Nanobody design against an ABM domain-containing protein

Target, an ABM domain-containing protein from Rhodobacterales: MFVVTVTFTLKPGKRSAFLPLMVENASTSLRGEPGCQQFDVCLGDDPETVFLYEVYDDSMAFSAHLESAHFQSFDTAVADMIATKVVHQYSEVIR

Starting nanobody, numbered sequentially along the chain: QVQLQESGGGLVQSGGSLRLSCAASRNILSFNSIGWYRQAPGNQRELVASILSNGSTKYVDSVKGRFTISRDIAENTVYLQMNSLNPEDTAVYYCKGYEIVGGELDYYWGKGTQVTVSS

Computed backbone of the complex, before any changes:
Amino acid sequence: MFVVTVTFTLKPGKRSAFLPLMVENASTSLRGEPGCQQFDVCLGDDPETVFLYEVYDDSMAFSAHLESAHFQSFDTAVADMIATKVVHQYSEVIR
Amino acid sequence: QVQLQESGGGLVQSGGSLRLSCAASRNILSFNSIGWYRQAPGNQRELVASILSNGSTKYVDSVKGRFTISRDIAENTVYLQMNSLNPEDTAVYYCKGYEIVGGELDYYWGKGTQVTVSS
Repeated sequence: MFVVTVTFTLKPGKRSAFLPLMVENASTSLRGEPGCQQFDVCLGDDPETVFLYEVYDDSMAFSAHLESAHFQSFDTAVADMIATKVVHQYSEVIR
Repeated sequence: QVQLQESGGGLVQSGGSLRLSCAASRNILSFNSIGWYRQAPGNQRELVASILSNGSTKYVDSVKGRFTISRDIAENTVYLQMNSLNPEDTAVYYCKGYEIVGGELDYYWGKGTQVTVSS
């Protein structure tokens, strides 16, 4: 079990353009990547913050996600909408 | 500044072999992954093979059994051995690495090396 978290801080006014693209990437990953177990797009009170909670089989499955055509298309499409992006990886999960 | 430098491209006859090298300016184990991509004219870059820092490898289906990714940690070099080449393998081959450090995901690309397979 390999967990990835992503926190996007968006440029002002970009959430309405960003969110459909992010949701499409998440749904494509769940549907098309055997090693993607969970991909949540989380919204809080801050309109400029989008949080991702991603679960993969292992680090190879996460690398496969980053190497996929749908991720590369998404990443290119949203590049100008993002102020910051923070990625954390967790290889040990305690329940 | 991290640099990736490809070499080993060239002209080869169908059925032939080439070995590409990707020399890194830093310890290759510091990358989460290093891989080979290729781009034929008019197409987007596509993954060919990748190797993770733990040694795990991945290949696109069209090259399985013909291409082998490997590394020499002491030389900070990743290799792509390409056997049984056919004209469809003609492309510019790029080395790409990524790393996640302090929450920051960064990508690094080489300049590319041409591979041309004649019939």

All structures and binding outcomes here are computer predictions, not measurements.

The first round makes the change L52R in the nanobody's CDR2, where leucine rests against the target's S59 and M60. What is the predicted verdict: tighter, looser or the same binding? Much looser. The model cannot place the variant reliably on the target. A long, charged side chain probably suits the spot beside the greasy M60 poorly. The starting design remains the template, the design on which the next change is made.

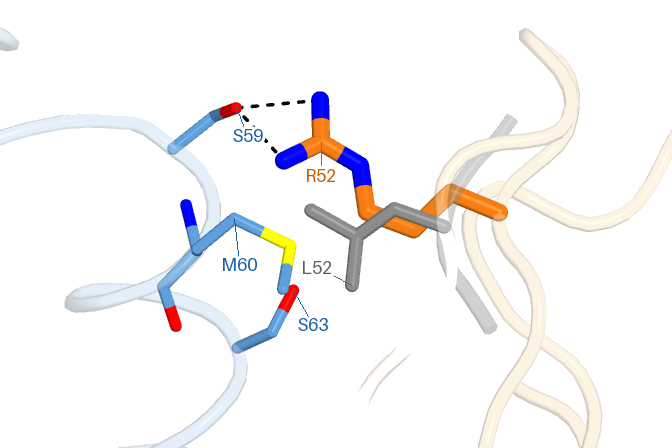
L52R beside the target's S59, M60 and S63, with the old side chain gray, the new one orange and target residues blue. The close-ups each come from a single predicted structure, whose polar contacts are dashed; the text counts only contacts that most of the models share.

K58R changes a CDR2 lysine that lies against the target's A64. Could it weaken the interaction? Unlikely; it is predicted to strengthen it greatly. Arginine keeps the A64 contact, reaches the target's M60 and forms a salt bridge with its E67. Both residues are positive, so the gain probably comes from arginine's reach and its broad, flat tip, which pairs well with a carboxylate. K58R joins the template.

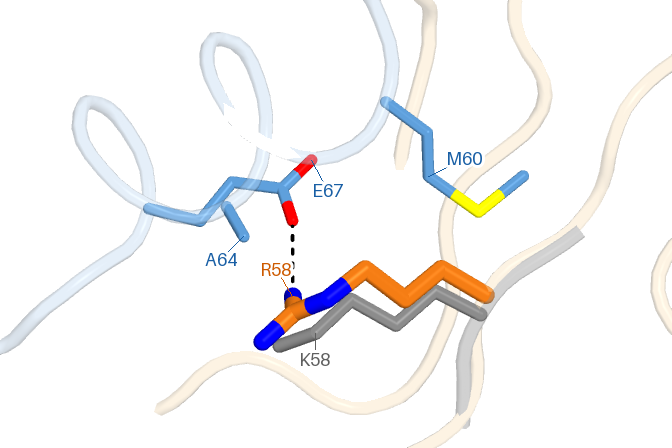
K58R with the target's M60, A64 and E67.

The next round combines S56P, L105A and Y107P. In CDR2, S56 grazes the target's M60; in CDR3, L105 now leans on its L66, and Y107 brushes L66, F71 and D75. How does this variant stack up against the template? Far behind in predicted binding. P56 settles against M60, A105 shifts to V87, and P107 only skims D75. Contacts form elsewhere, including a hydrogen bond from the nanobody's N32 to the target's Q89, but its Y98 loses one to S63. Uncovering the hydrophobic L66 and F71 may be the main cost, though the changes cannot be separated.

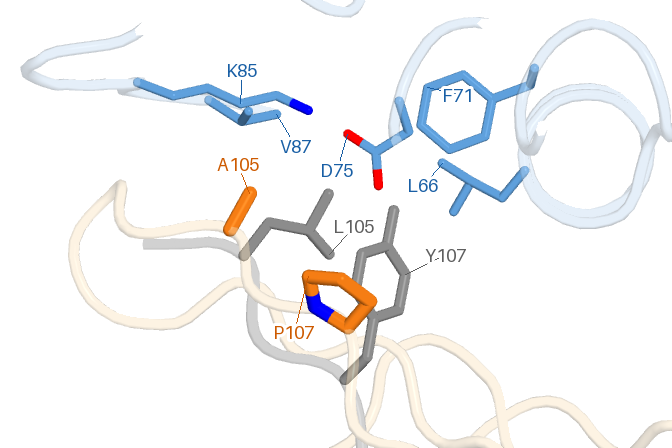
L105A and Y107P with the target's L66, F71, D75, K85 and V87.

Now take N54E, G103D and L105V. N54 in CDR2 lightly touches the target's S59, while in CDR3 G103 makes a backbone-to-backbone hydrogen bond with its V87 and L105 contacts its L66. Is the variant predicted to strengthen or weaken binding? To weaken it sharply, with no dependable bound arrangement. Replacing glycine may hinder the close approach to the target's strand, and valine has less reach than leucine, but any of the three could be responsible.

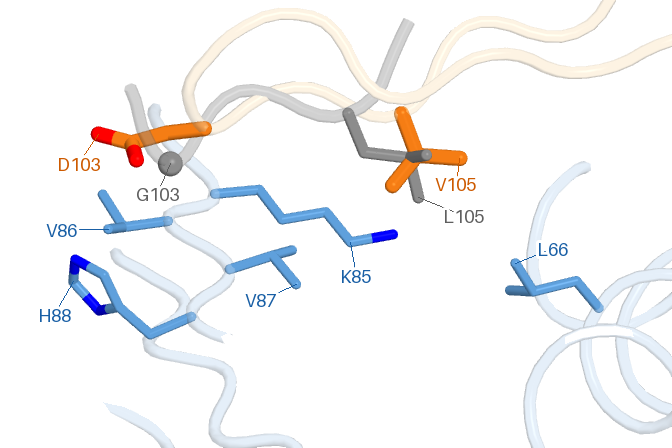
G103D and L105V with the target's L66, K85, V86, V87 and H88.

L52W, T57S and L105F come together. L52 sits against the target's S59 and M60, nearby T57 just reaches M60, and L105 lies on L66. How is this variant expected to bind compared with the template? Far more weakly, and the model finds no convincing fit. Large rings may crowd sites that accommodate leucine, although no single change can be blamed.

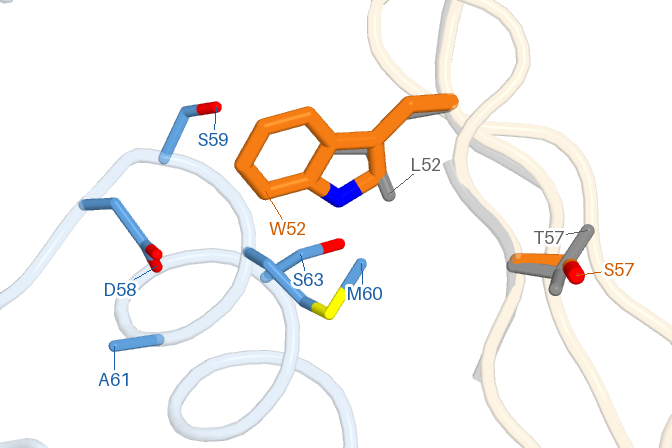
L52W and T57S, overlaid on the earlier design's pose, with the target's D58, S59, M60, A61 and S63.

In CDR2, S50 hydrogen-bonds to the target's E67, and R58 pairs with the same glutamate while touching M60 and A64. Do S50N and R58K weaken predicted binding? Yes, severely, leaving the complex uncertain. Returning to lysine undoes the earlier gain, and the larger asparagine may further disturb the arrangement around E67.

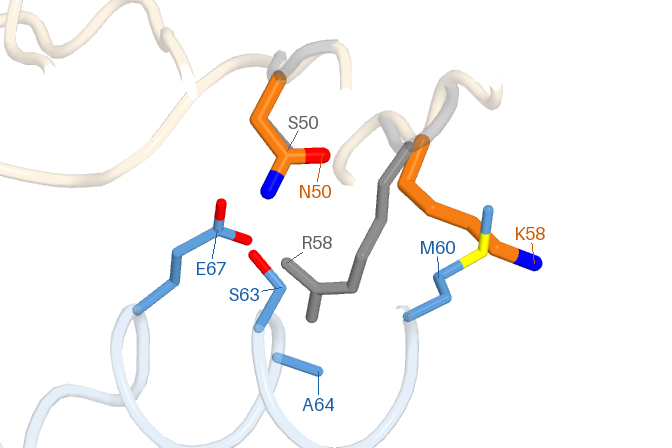
R58K and S50N, overlaid on the earlier design's pose, with the target's M60, S63, A64 and E67.

L52Q replaces the leucine that meets the target's S59 and M60. Is predicted binding tighter, looser or the same? About the same. Glutamine keeps the M60 contact and hydrogen-bonds to the target's S63 and the backbone of S59. These bonds may only repay the cost of taking a polar group out of water. The template keeps leucine.

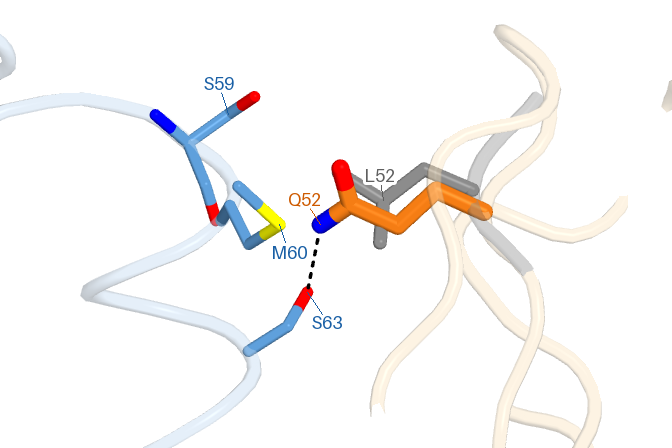
L52Q with the target's S59, M60 and S63.

Another round joins L52R, Y98F and Y107P. L52 contacts the target's S59 and M60; in CDR3, Y98 hydrogen-bonds to its S63 and rests on L66, while Y107 skims L66, F71 and D75. Could this set weaken the interaction? Yes, it likely weakens it greatly, and no trustworthy complex emerges. L52R was already damaging alone, so the result says little about losing the hydroxyl at 98 or the ring at 107.

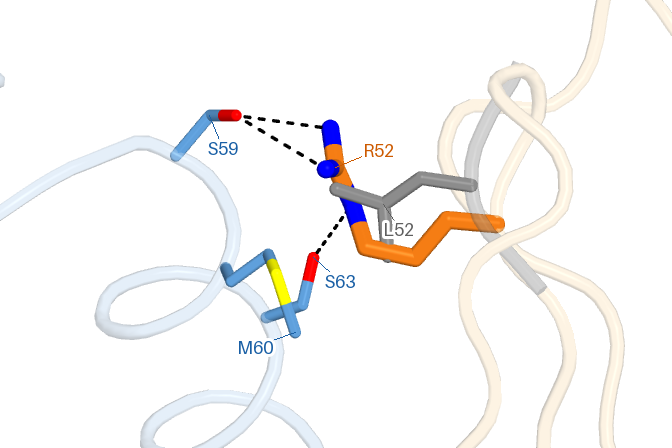
L52R, one of this round's changes, with the target's S59, M60 and S63.

I34M changes a CDR1 residue that has no consistent contact with the target. How does it compare with the template in predicted binding? Far behind, with no reliable placement. Contacts do not explain this. The position usually faces a nanobody's core, so methionine may shift the support beneath the binding loops.

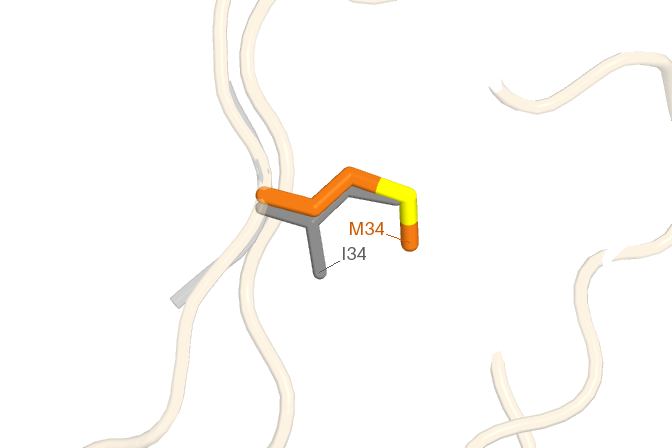
I34M, with no target residue near enough to draw.

Consider L52H, Y98W and Y107W. L52 meets the target's S59 and M60, Y98 engages its S63 and L66, and Y107 brushes L66, F71 and D75. Is the variant predicted to strengthen or weaken binding? Neither; it stays about level, and the template is unchanged. H52 keeps M60, W98 lies against F62, S63 and L66 without the hydrogen bond, and W107 covers L66 and F71. The nanobody's S33 also gains a hydrogen bond to the target's E67, and its S56 settles on M60. This surface seems to accept large rings from CDR3, though gains and losses may cancel.

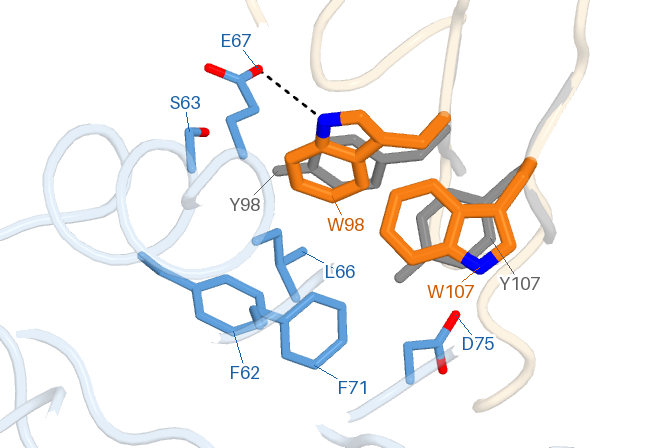
Y98W and Y107W with the target's F62, S63, L66, E67, F71 and D75.

L52Q is now paired with Y107F. The leucine lies against the target's S59 and M60, and the tyrosine only grazes its L66, F71 and D75. How is the variant expected to bind relative to the template? More tightly. Q52 touches M60 and hydrogen-bonds to S63, while F107 settles against F71. The nanobody's Y98 draws against S63, and its I100 loses contact with V87. Since L52Q alone was neutral, the gain points to Y107F, by itself or in partnership. Without a hydroxyl, the ring may sit more easily on the hydrophobic patch. Both changes enter the template.

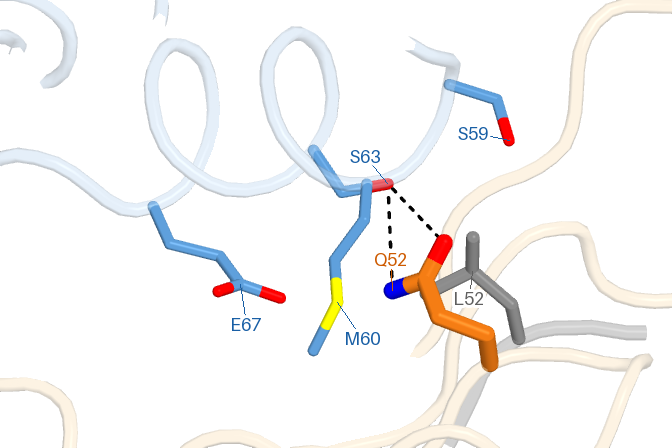
L52Q, one of this round's changes, with the target's S59, M60, S63 and E67.

S53 in CDR2 makes no lasting contact with the target. Does S53N weaken binding? No, predicted binding looks unaffected. Asparagine also stays clear of the target, so this polar swap probably has little to alter. It is not adopted here.

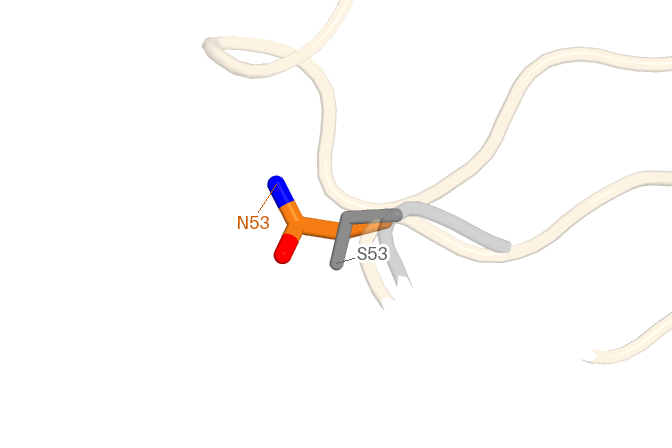
S53N, with no target residue within drawing range.

S53N returns alongside N54D in CDR2 and E104R in CDR3. None of the old residues touches the target consistently. What is the predicted verdict: tighter, looser or the same? Tighter. The new residues also stay off the target, though the framework's Y37 now meets the target's E67. Direct contacts at the changed sites do not explain the gain; loop shape or charge distribution might. S53N was neutral alone, and the other changes cannot be told apart. All three join the template.

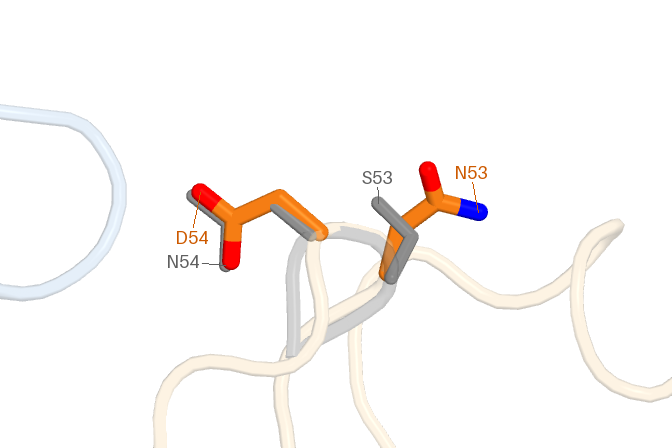
S53N and N54D, with no target residue close enough to show.

Next come R58S, L105N and F107L. R58 forms the salt bridge with the target's E67 and touches M60 and A64, L105 contacts L66, and F107 now spans L66 and F71. Could these changes weaken the interaction? Yes, a large loss is predicted, with no credible docked structure. Serine cannot form the salt bridge, asparagine brings polarity to a greasy surface, and leucine lacks the ring. Each is a plausible contributor.

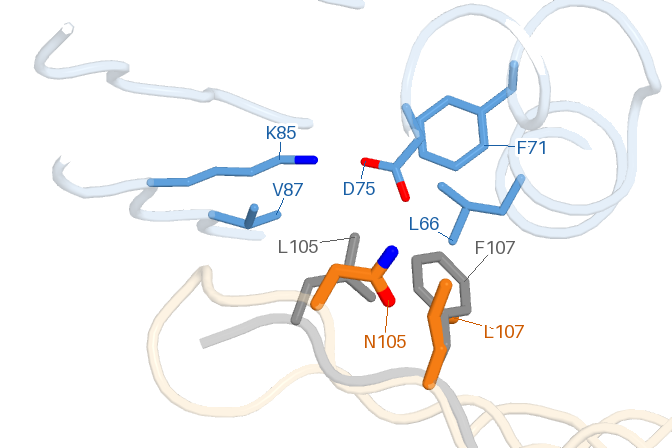
L105N and F107L, overlaid on the earlier design's pose, with the target's L66, F71, D75, K85 and V87.

S33P, R58Y and F107L form another set. S33 in CDR1 hydrogen-bonds to the target's E67, R58 pairs with E67 beside M60 and A64, and F107 covers L66 and F71. Where does this variant stand against the template? Far behind in the prediction, and its position on the target is unresolved. Proline has no hydroxyl and tyrosine no positive charge, so E67 probably loses support from both sides, while the effect of F107L remains entangled with theirs.

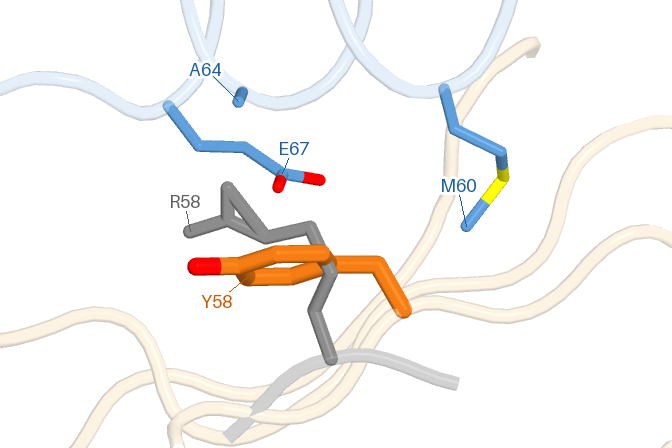
R58Y with the target's M60, A64 and E67.

R58Q and Y98L replace the arginine that meets the target's M60, A64 and E67 and the tyrosine that hydrogen-bonds to its S63 and lies against S63 and L66. Are they predicted to strengthen or weaken binding? To weaken it greatly; the model settles on no reliable complex. Glutamine is polar but uncharged, and leucine offers neither ring nor hydroxyl, so either change could remove an important hold on the target's helix.

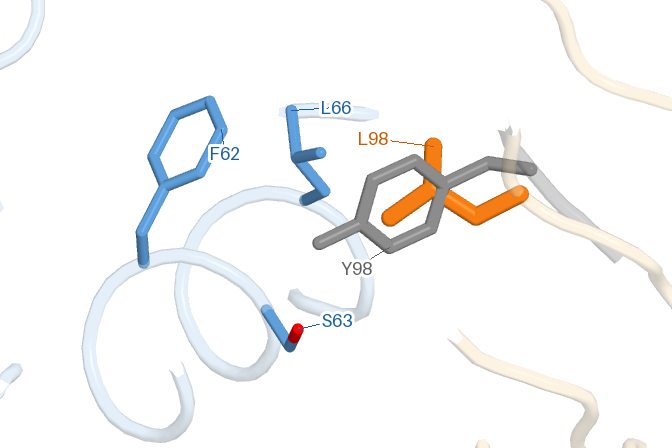
Y98L, overlaid on the earlier design's pose, with the target's F62, S63 and L66.

R58V and Y98F change those same residues, the partner of the target's E67 and the tyrosine bonded to its S63. How is this variant expected to bind compared with the template? Much more weakly. V58 touches only M60, giving up A64 and the salt bridge. F98 still lies against S63 and L66 but cannot make the hydrogen bond. Retaining hydrophobic contact appears insufficient here. The earlier gain from arginine makes R58V the likelier culprit, though neither change is tested alone.

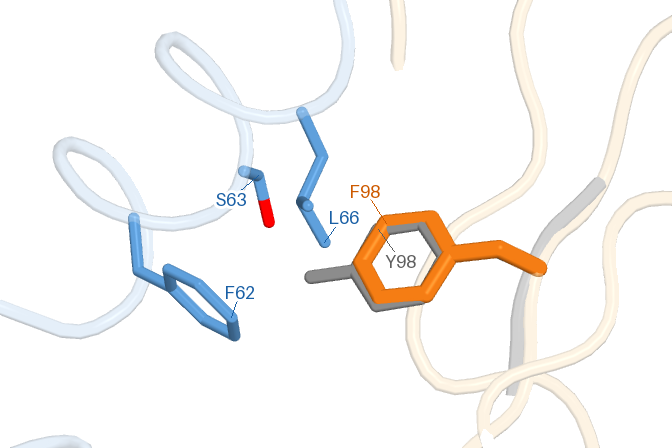
Y98F with the target's F62, S63 and L66.

S33 hydrogen-bonds to the target's E67, L105 rests on its L66, and F107 covers L66 and F71. Do S33L, L105M and F107Y weaken predicted binding? Yes, by a wide margin. L33 only skims S63 and E67, M105 reaches F62 as well as L66, and Y107 returns to grazing L66, F71 and D75. The nanobody's Q52 gains hydrogen bonds to S59 and the M60 backbone, but its Y98 loses close packing with S63 and its I100 loses F62. The missing bond to E67 and the looser ring probably outweigh the additions.

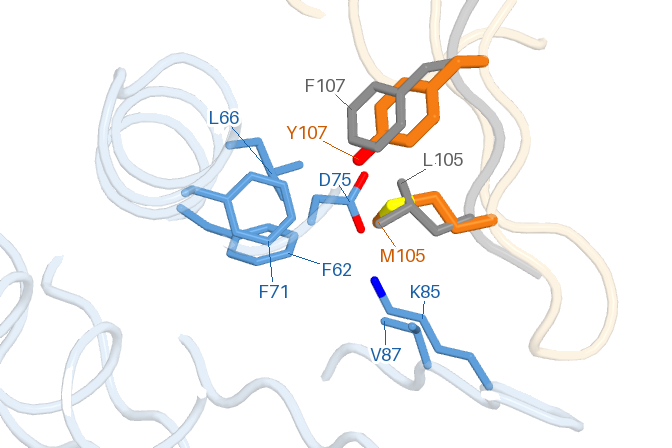
L105M and F107Y with the target's F62, L66, F71, D75, K85 and V87.

The best design overall carries L52Q, S53N, N54D, K58R, E104R and Y107F. It is predicted to bind far better than the starting nanobody, through a confidently modelled interface.

Final nanobody: QVQLQESGGGLVQSGGSLRLSCAASRNILSFNSIGWYRQAPGNQRELVASIQNDGSTRYVDSVKGRFTISRDIAENTVYLQMNSLNPEDTAVYYCKGYEIVGGRLDFYWGKGTQVTVSS

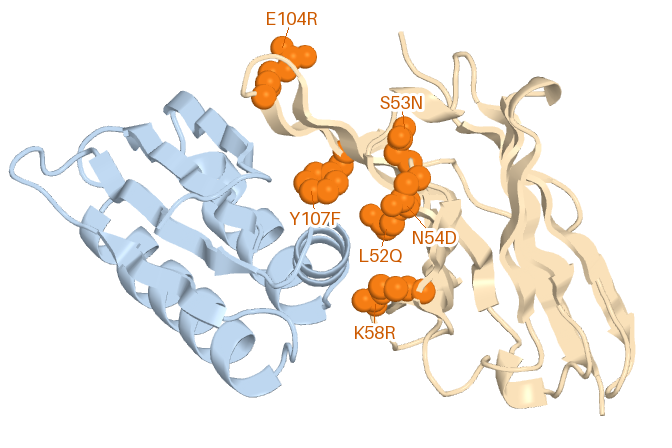
The whole final complex, with the target pale blue, the nanobody pale orange and side chains that differ from the start as orange spheres.

The predictions favor a binder that surrounds the target's E67. Arginine at nanobody position 58 has the clearest support, forming the salt bridge while lying against the target's M60 and A64. Small serines at 33 and 50 supply hydrogen bonds to E67, with the framework's Y37 and L47 alongside. Position 52 accepts a medium-sized, uncharged side chain such as leucine or glutamine beside the target's M60.

In CDR3, the predictions favor hydrophobic cover for the target's F62, L66 and F71: isoleucine at 100, leucine at 105 and phenylalanine at 107, with tyrosine at 98 also bonding to the target's S63. Glycine at 103 holds a backbone link to the target's V87. The evidence for these choices, and for the serines, comes from modelled contacts and combined changes, so it is less certain.

The predictions argue against arginine at 52, methionine at 34 and giving up arginine at 58. Combinations that shrink 105 or remove the ring at 107 also fare badly, and extra contacts alone do not promise tighter predicted binding.